A tryptophan on a short strand, with a phenylalanine nearby and helices alongside, marked the site on our target, a DUF1799 domain-containing protein from Variovorax. The binder was a nanobody. Every effect on binding described here came from structure prediction, as did the structures, and none was measured in a laboratory.

Target: MANGDGPPPFELWPEHQEAFEVFHACRTQWRVVAGAAGAWFQGLDFGAVDVAMRRLGIPRARQREVFLQLQVMEDEGIAVLNV

Starting nanobody: QVQLVESGGGLVQAGGSLRLSCAASGNLYDINIYGWYRQTPGSQRELVATIVNRGGNYAGNTNYVDSVKGRFTISGDNAKNTVYLQMSSLKPEDTAVYYCNLINFDMYTLERYDYWGQGTQVTVSS

Modelled complex:
């Protein structure tokens, strides 16, 4: 449970719910390396993304759009996690 | 909240060995990174070694500052929520207060939380 003092969770835009589900299903599937600044999040494992989309039932017709939306979320993760 | 307790410091002769422990308690998320840092008076803390814990798997994702490569080994024990720094071939220049750092990542909300231990003194005599 959030303790009430942290920032609010990402508010979901209804049109991005599929991408958010894939993003969260892949939350342990980041490429992360130990480095001189601690850790370095490099991005999501695209093989894991492919598996997540299939297991979550993302329709083929939606997969391109969901993938592009996911990459926006990936960029945000890189920006906030690698500070 | 997470608390870190370091142990294992002390006085050792040059060429000797020590093993530092950092025991973590509290809520750990799926990805967290431990670091050992050291500091001498009047200087900034220096990163010594890091290890990535991904879901209890510590294997293979480590980094070391050049001055300790081949002499220090960082490792983790998921059952004990504990990370170790095995220090061998110790030199007087390794004398410092050693601090455990943990960065706990909530990958669901994209938040990171930093925790530090209180430090443990390592003194290497000539």

Numbering ran sequentially along each chain, without an antibody scheme. Initially, the binder's CDR1, CDR2 and neighboring framework lay along the target's stretch from Arg27 to Phe41, while CDR3 reached across to the helices. Each candidate made swaps in the running best and was compared with it.

## Candidate 1

The swaps p.Ile31Gln/p.Arg54Lys were predicted to weaken binding. Ile31 had rested on target Phe41, and Arg54 had hydrogen-bonded to the backbone of target Trp30. No reliable pose emerged, so neither swap could be singled out.

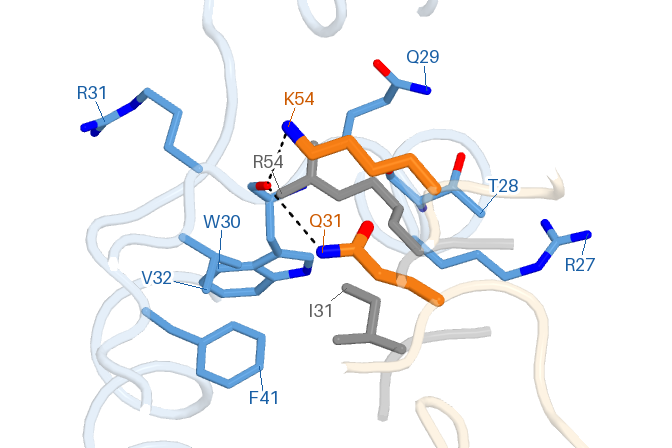
The swaps p.Ile31Gln/p.Arg54Lys near target Trp30 and Phe41, with old side chains gray, new ones orange and target residues blue. In every panel, a dashed line is a polar contact in that particular model; the text counts only contacts that most of the models share.

## Candidate 2

Next, p.Val52Asn/p.Tyr108Asp scored below the running best. The binder shifted, and Asn52 traded valine's packing on target Val32 and Ala34 for a hydrogen bond to the target's Trp30 backbone. Asp108 lost the tyrosine's contact with target His24. Polar groups apparently compensated poorly for the lost packing.

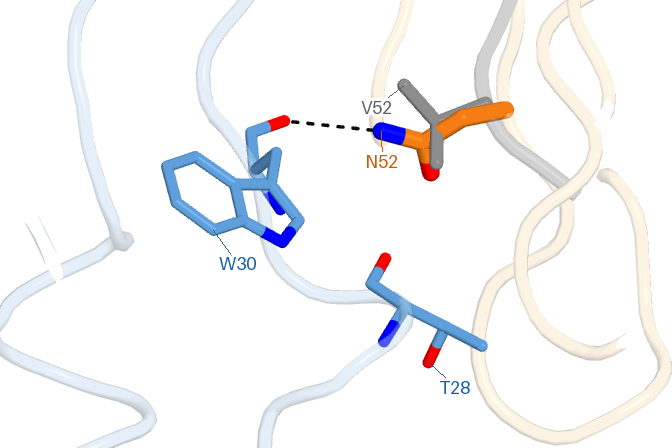
The swap p.Val52Asn near target Thr28 and Trp30, with the old binder laid onto the new pose.

## Candidate 3

The calculation strongly disfavored p.Val52Lys/p.Tyr108His and gave no dependable pose. A long, charged lysine may have suited the nonpolar target Val32 and Ala34 badly, although the tyrosine against target His24 was also gone.

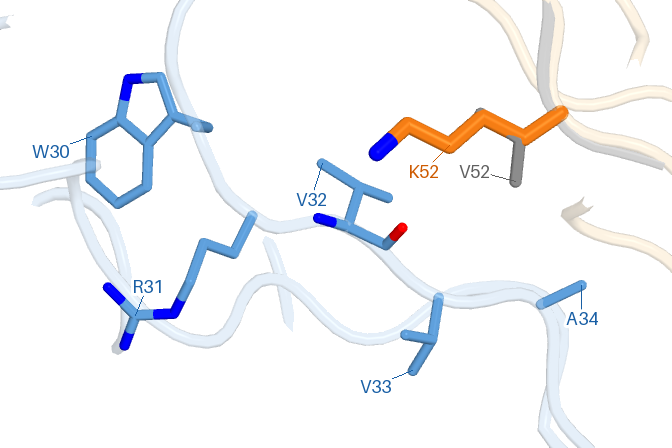
The swap p.Val52Lys near target Val32 and Ala34, laid onto the earlier pose.

## Candidate 4

In CDR3, p.Phe105Trp/p.Arg112Phe was predicted to impair binding. Phe105 had touched target Phe41 and Leu81, while Arg112 had bonded to the target's Leu81 backbone, which a phenylalanine side chain cannot do. The new placement was too uncertain to interpret.

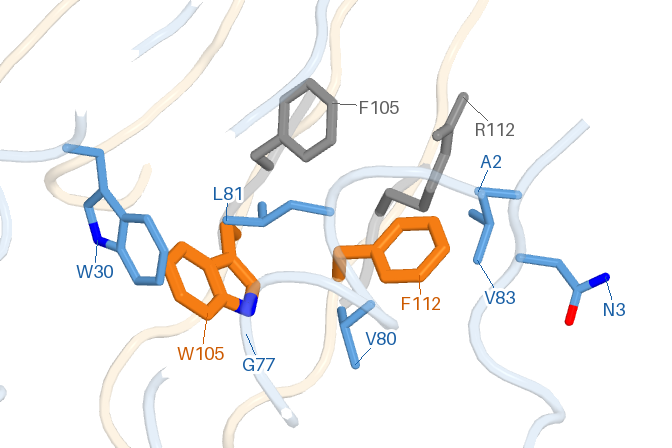
The swaps p.Phe105Trp/p.Arg112Phe near target Trp30, Val80, Leu81 and Val83.

## Candidate 5

On its own, p.Met107Lys was predicted to weaken binding sharply. Methionine had nestled among target Arg27, Trp30, Phe41 and Leu81. The variant had no trustworthy pose, but a positive charge in that largely greasy hollow, beside an arginine, was plausibly costly.

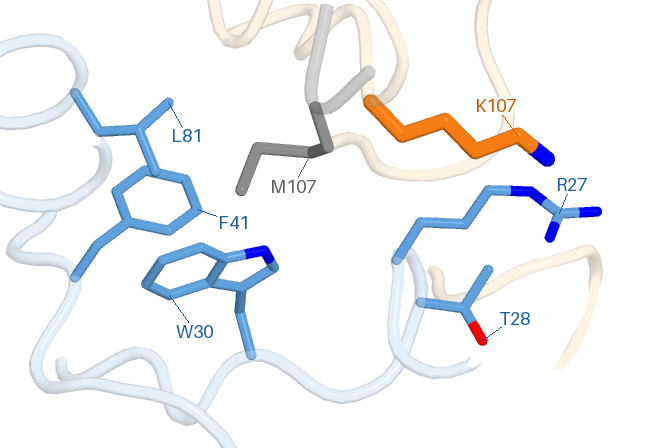
The swap p.Met107Lys among target Arg27, Trp30, Phe41 and Leu81.

## Candidate 6

The pair p.Arg54Trp/p.Phe105Leu scored far below the running best. It replaced the arginine that had bonded to target Trp30 and removed the ring lying against target Phe41 and Leu81. The model could not place the binder with confidence, leaving the cause open.

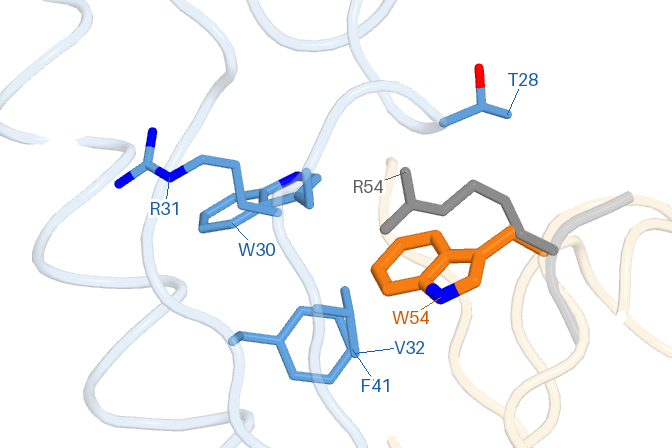
The swap p.Arg54Trp near target Trp30 and Val32, laid onto the earlier pose.

## Candidate 7

The pair p.Arg54Leu/p.Arg112Lys was predicted to strengthen binding greatly and became the running best. Leu54 gave up arginine's hydrogen bond and only grazed target Thr28, Trp30, Val32 and Phe41. Lys112 bonded to the backbone of target Val80 instead of Leu81. The binder also shifted, bringing its Ile33 onto target Phe41 and its Phe105 onto target Val80. That reseating may have mattered more than either side chain's own contacts.

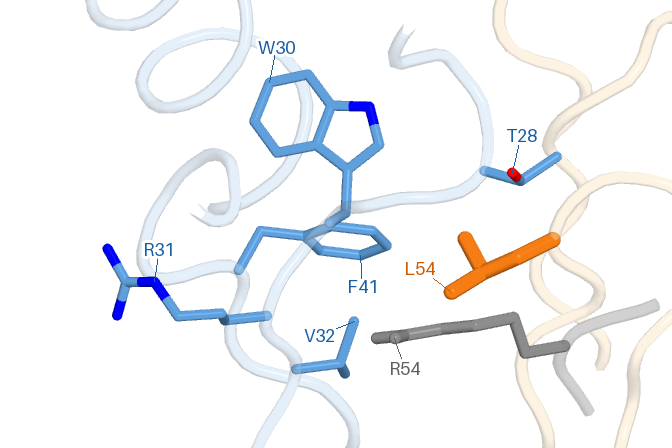
The swap p.Arg54Leu near target Thr28, Trp30, Val32 and Phe41.

## Candidate 8

The swaps p.Val52Tyr/p.Tyr108Thr were strongly disfavored by the calculation. Tyr52 left target Phe41 for Val32 and Ala34, bonding to the Val32 backbone, and Thr108 replaced packing on target His24 with a hydrogen bond. Binder Thr50 lost target Gly38. The new bonds seemingly did not repay the disturbed packing.

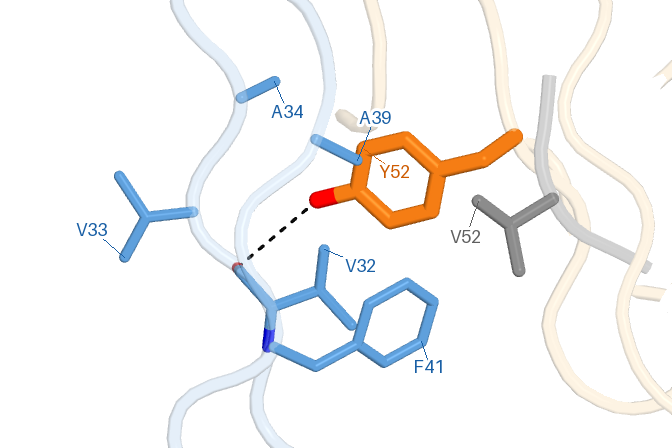
The swap p.Val52Tyr near target Val32, Ala34 and Phe41.

## Candidate 9

With p.Leu54Ile/p.Phe105Met, predicted binding weakened. Ile54 settled against target Thr28 and Val32, while Met105 touched target Phe41 rather than Val80 and Leu81. Losing the ring's hold on that helix was one possible cause.

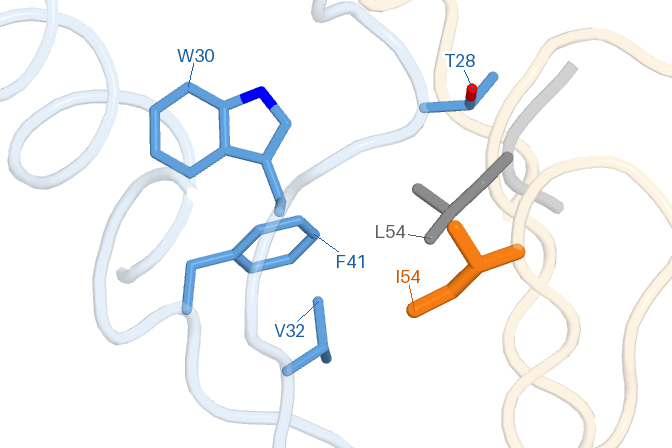
The swap p.Leu54Ile near target Thr28 and Val32.

## Candidate 10

The single swap p.Met107Leu scored below the running best. Methionine now lay against target Phe23, Arg27 and Trp30, its backbone bonded to target His24. Leucine kept only Trp30 and added Leu81, suggesting that a shorter, branched chain fitted less well.

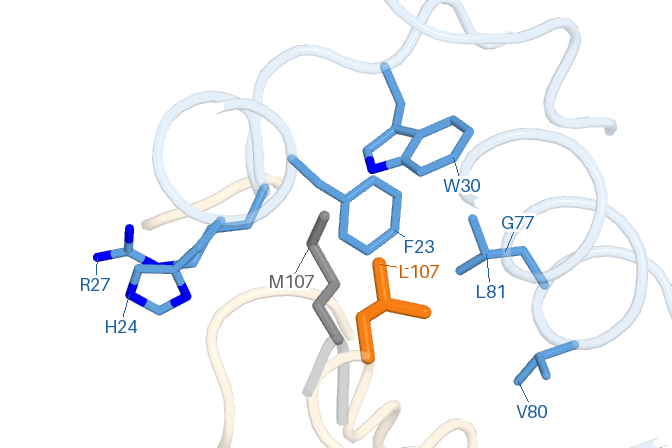
The swap p.Met107Leu near target Phe23, Arg27, Trp30 and Leu81.

## Candidate 11

At the same position, p.Met107Tyr was predicted to impair binding. Tyrosine kept methionine's packing partners and added hydrogen bonds to target Trp30 and the Phe23 backbone. However, binder Asp30 lost packing on target Arg27, and binder Ile31 on target Trp30. The rigid ring may have fitted at its neighbors' expense.

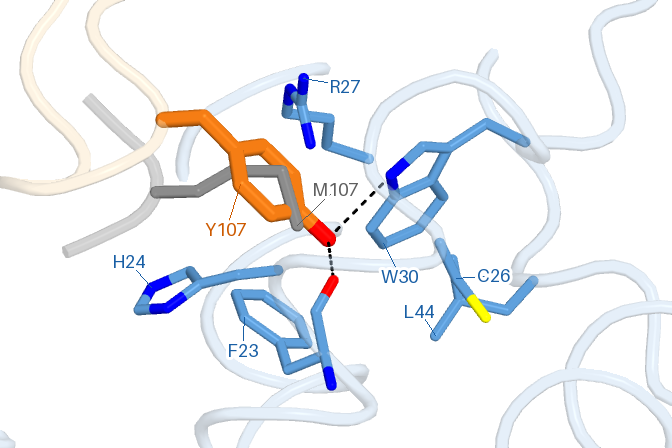
The swap p.Met107Tyr near target Phe23, His24, Arg27 and Trp30.

## Candidate 12

The calculation favored p.Asn104Asp, which was carried forward. Neither residue touched the target steadily. Elsewhere, binder Asp30 exchanged its salt bridge with target Arg27 for a hydrogen bond to target His24. The contacts did not clearly explain the gain.

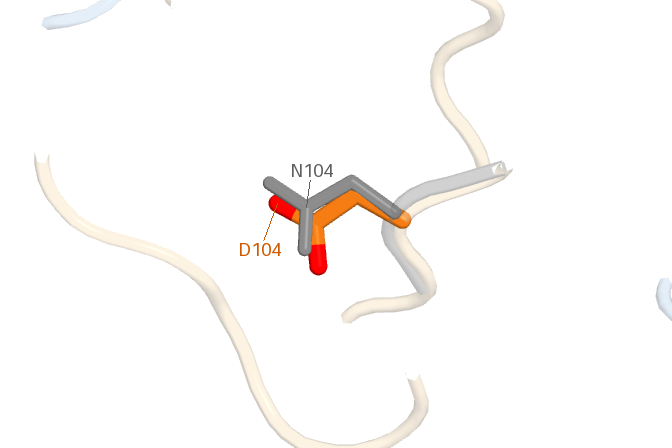
The swap p.Asn104Asp, with no target residue close enough to be drawn.

## Candidate 13

The swaps p.Glu111His/p.Lys112Phe were disfavored by the calculation. Glu111 had lacked a steady partner, and histidine merely brushed target Val80. Phe112 leaned on target Val83 but forfeited lysine's hydrogen bonds to the Val80 and Val83 backbone, a likely cost.

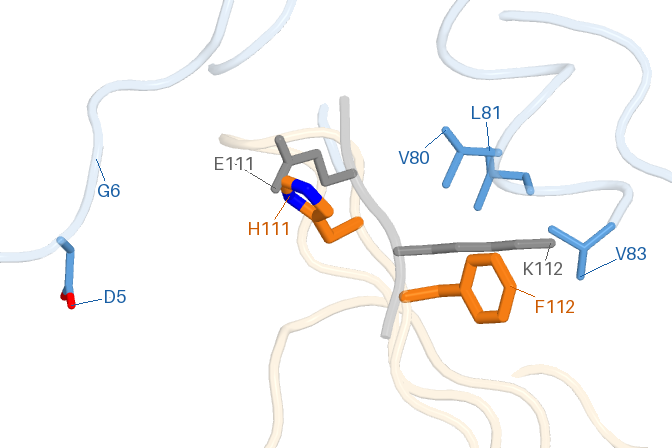
The swaps p.Glu111His/p.Lys112Phe near target Val80 and Val83.

## Candidate 14

The pair p.Tyr29Leu/p.Glu111Gly scored about level with the running best and was not kept. Neither position held the target steadily before or after. Binder Asp30 returned from target His24 to Arg27 with no evident net benefit.

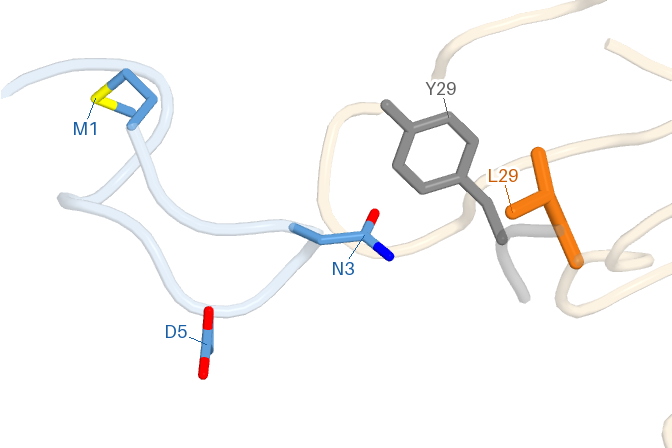
The swap p.Tyr29Leu near target Met1, Asn3 and Asp5.

## Candidate 15

The swaps p.Leu110Phe/p.Glu111Arg were predicted to improve binding and gave a new running best. Leu110 had touched target Phe23 and Glu76, and phenylalanine extended this to Pro9, Phe10, Met73 and Gly77. Arg111 reached the target's N-terminal loop, donating hydrogen bonds to the backbone of Gly4 and Gly6, which a charged glutamate cannot do.

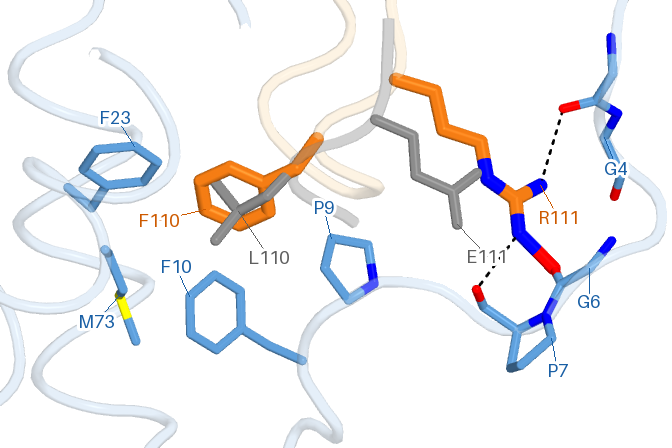
The swaps p.Leu110Phe/p.Glu111Arg near target Gly4, Gly6, Pro9, Phe10 and Phe23.

## Candidate 16

The reversal p.Phe110Leu left predicted binding essentially unchanged, and phenylalanine stayed. Leucine's contacts shrank back to target Phe23 and Glu76. The ring's wider footprint therefore seemed to add little, pointing to binder Arg111 as the main source of the preceding gain.

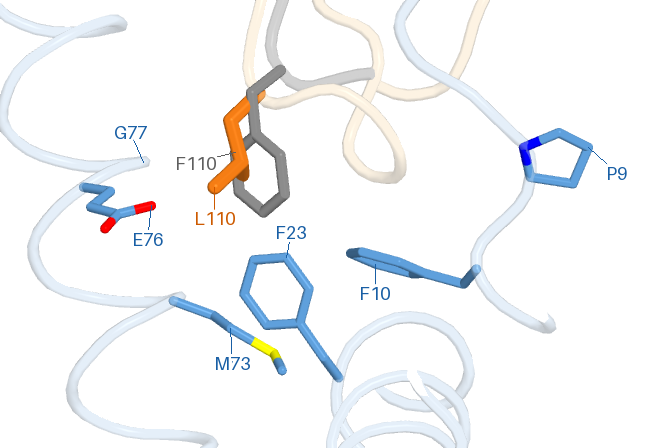
The swap p.Phe110Leu near target Phe10, Phe23 and Glu76.

## Candidate 17

The pair p.Thr109Met/p.Phe110Met scored below the running best. Position 109 only skimmed target Pro9 either way. Met110 lost target Pro9 and Phe10, but leucine had done so without penalty, so the contacts offered no clear explanation.

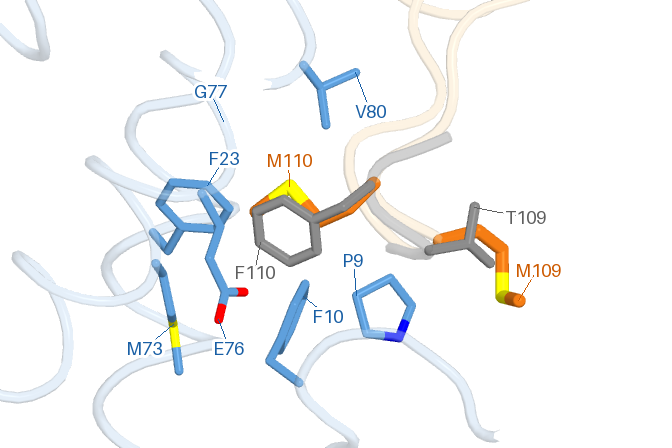
The swaps p.Thr109Met/p.Phe110Met near target Pro9, Phe10 and Phe23.

## Candidate 18

The swaps p.Phe110Arg/p.Lys112Arg were predicted to impair binding severely. The pose moved, and Arg110 left target Phe23, Met73 and Gly77, bonding instead to the target's Pro8 backbone. Arg112 kept the bond to target Val80 but lost the one to Val83. Charge probably suited the nonpolar pocket at binder position 110 poorly, though neither swap was tested alone.

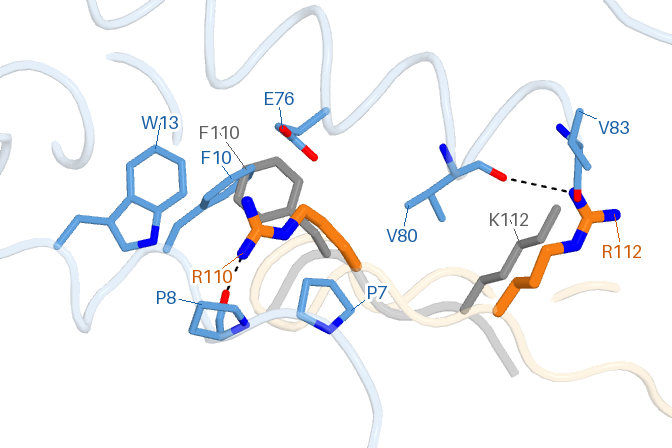
The swaps p.Phe110Arg/p.Lys112Arg near target Pro8, Phe10, Glu76, Val80 and Val83.

## What the predictions favored

The best design overall was candidate 15, carrying p.Arg54Leu/p.Asn104Asp/p.Leu110Phe/p.Glu111Arg/p.Lys112 in place of the starting residues, the last through p.Arg112Lys. It scored far above the start, with a confidently predicted interface.

Final nanobody: QVQLVESGGGLVQAGGSLRLSCAASGNLYDINIYGWYRQTPGSQRELVATIVNLGGNYAGNTNYVDSVKGRFTISGDNAKNTVYLQMSSLKPEDTAVYYCNLIDFDMYTFRKYDYWGQGTQVTVSS

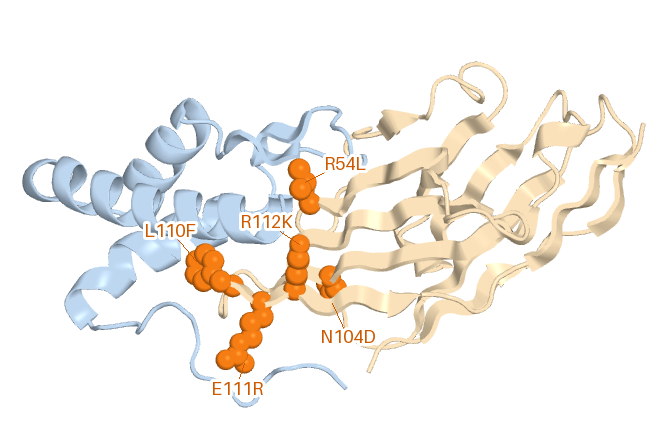
The final complex, with the target pale blue, the binder pale orange and side chains that differ from the start as orange spheres.

The predictions favored a nonpolar core. Binder Ile31, Ile33 and Val52 covered target Phe41, Leu54 met target Trp30 and Val32, Phe105 lay on target Val80 and Leu81, and Tyr108 rested on target His24. Apart from Ile33, which was never changed, these were tested only in paired swaps. The clearest preference was at binder position 107, where flexible, uncharged methionine beat lysine, leucine and tyrosine beside target Trp30. At binder position 110, either leucine or phenylalanine served against target Phe23.

At the rim, the predictions favored positive side chains bonding to the target's backbone: Arg111 to the N-terminal loop and Lys112 to the C-terminal end. They also preferred Asp104, for unclear reasons. They argued against charge in the nonpolar hollows, against bulky or polar replacements for binder Val52, and against trading established packing for extra hydrogen bonds.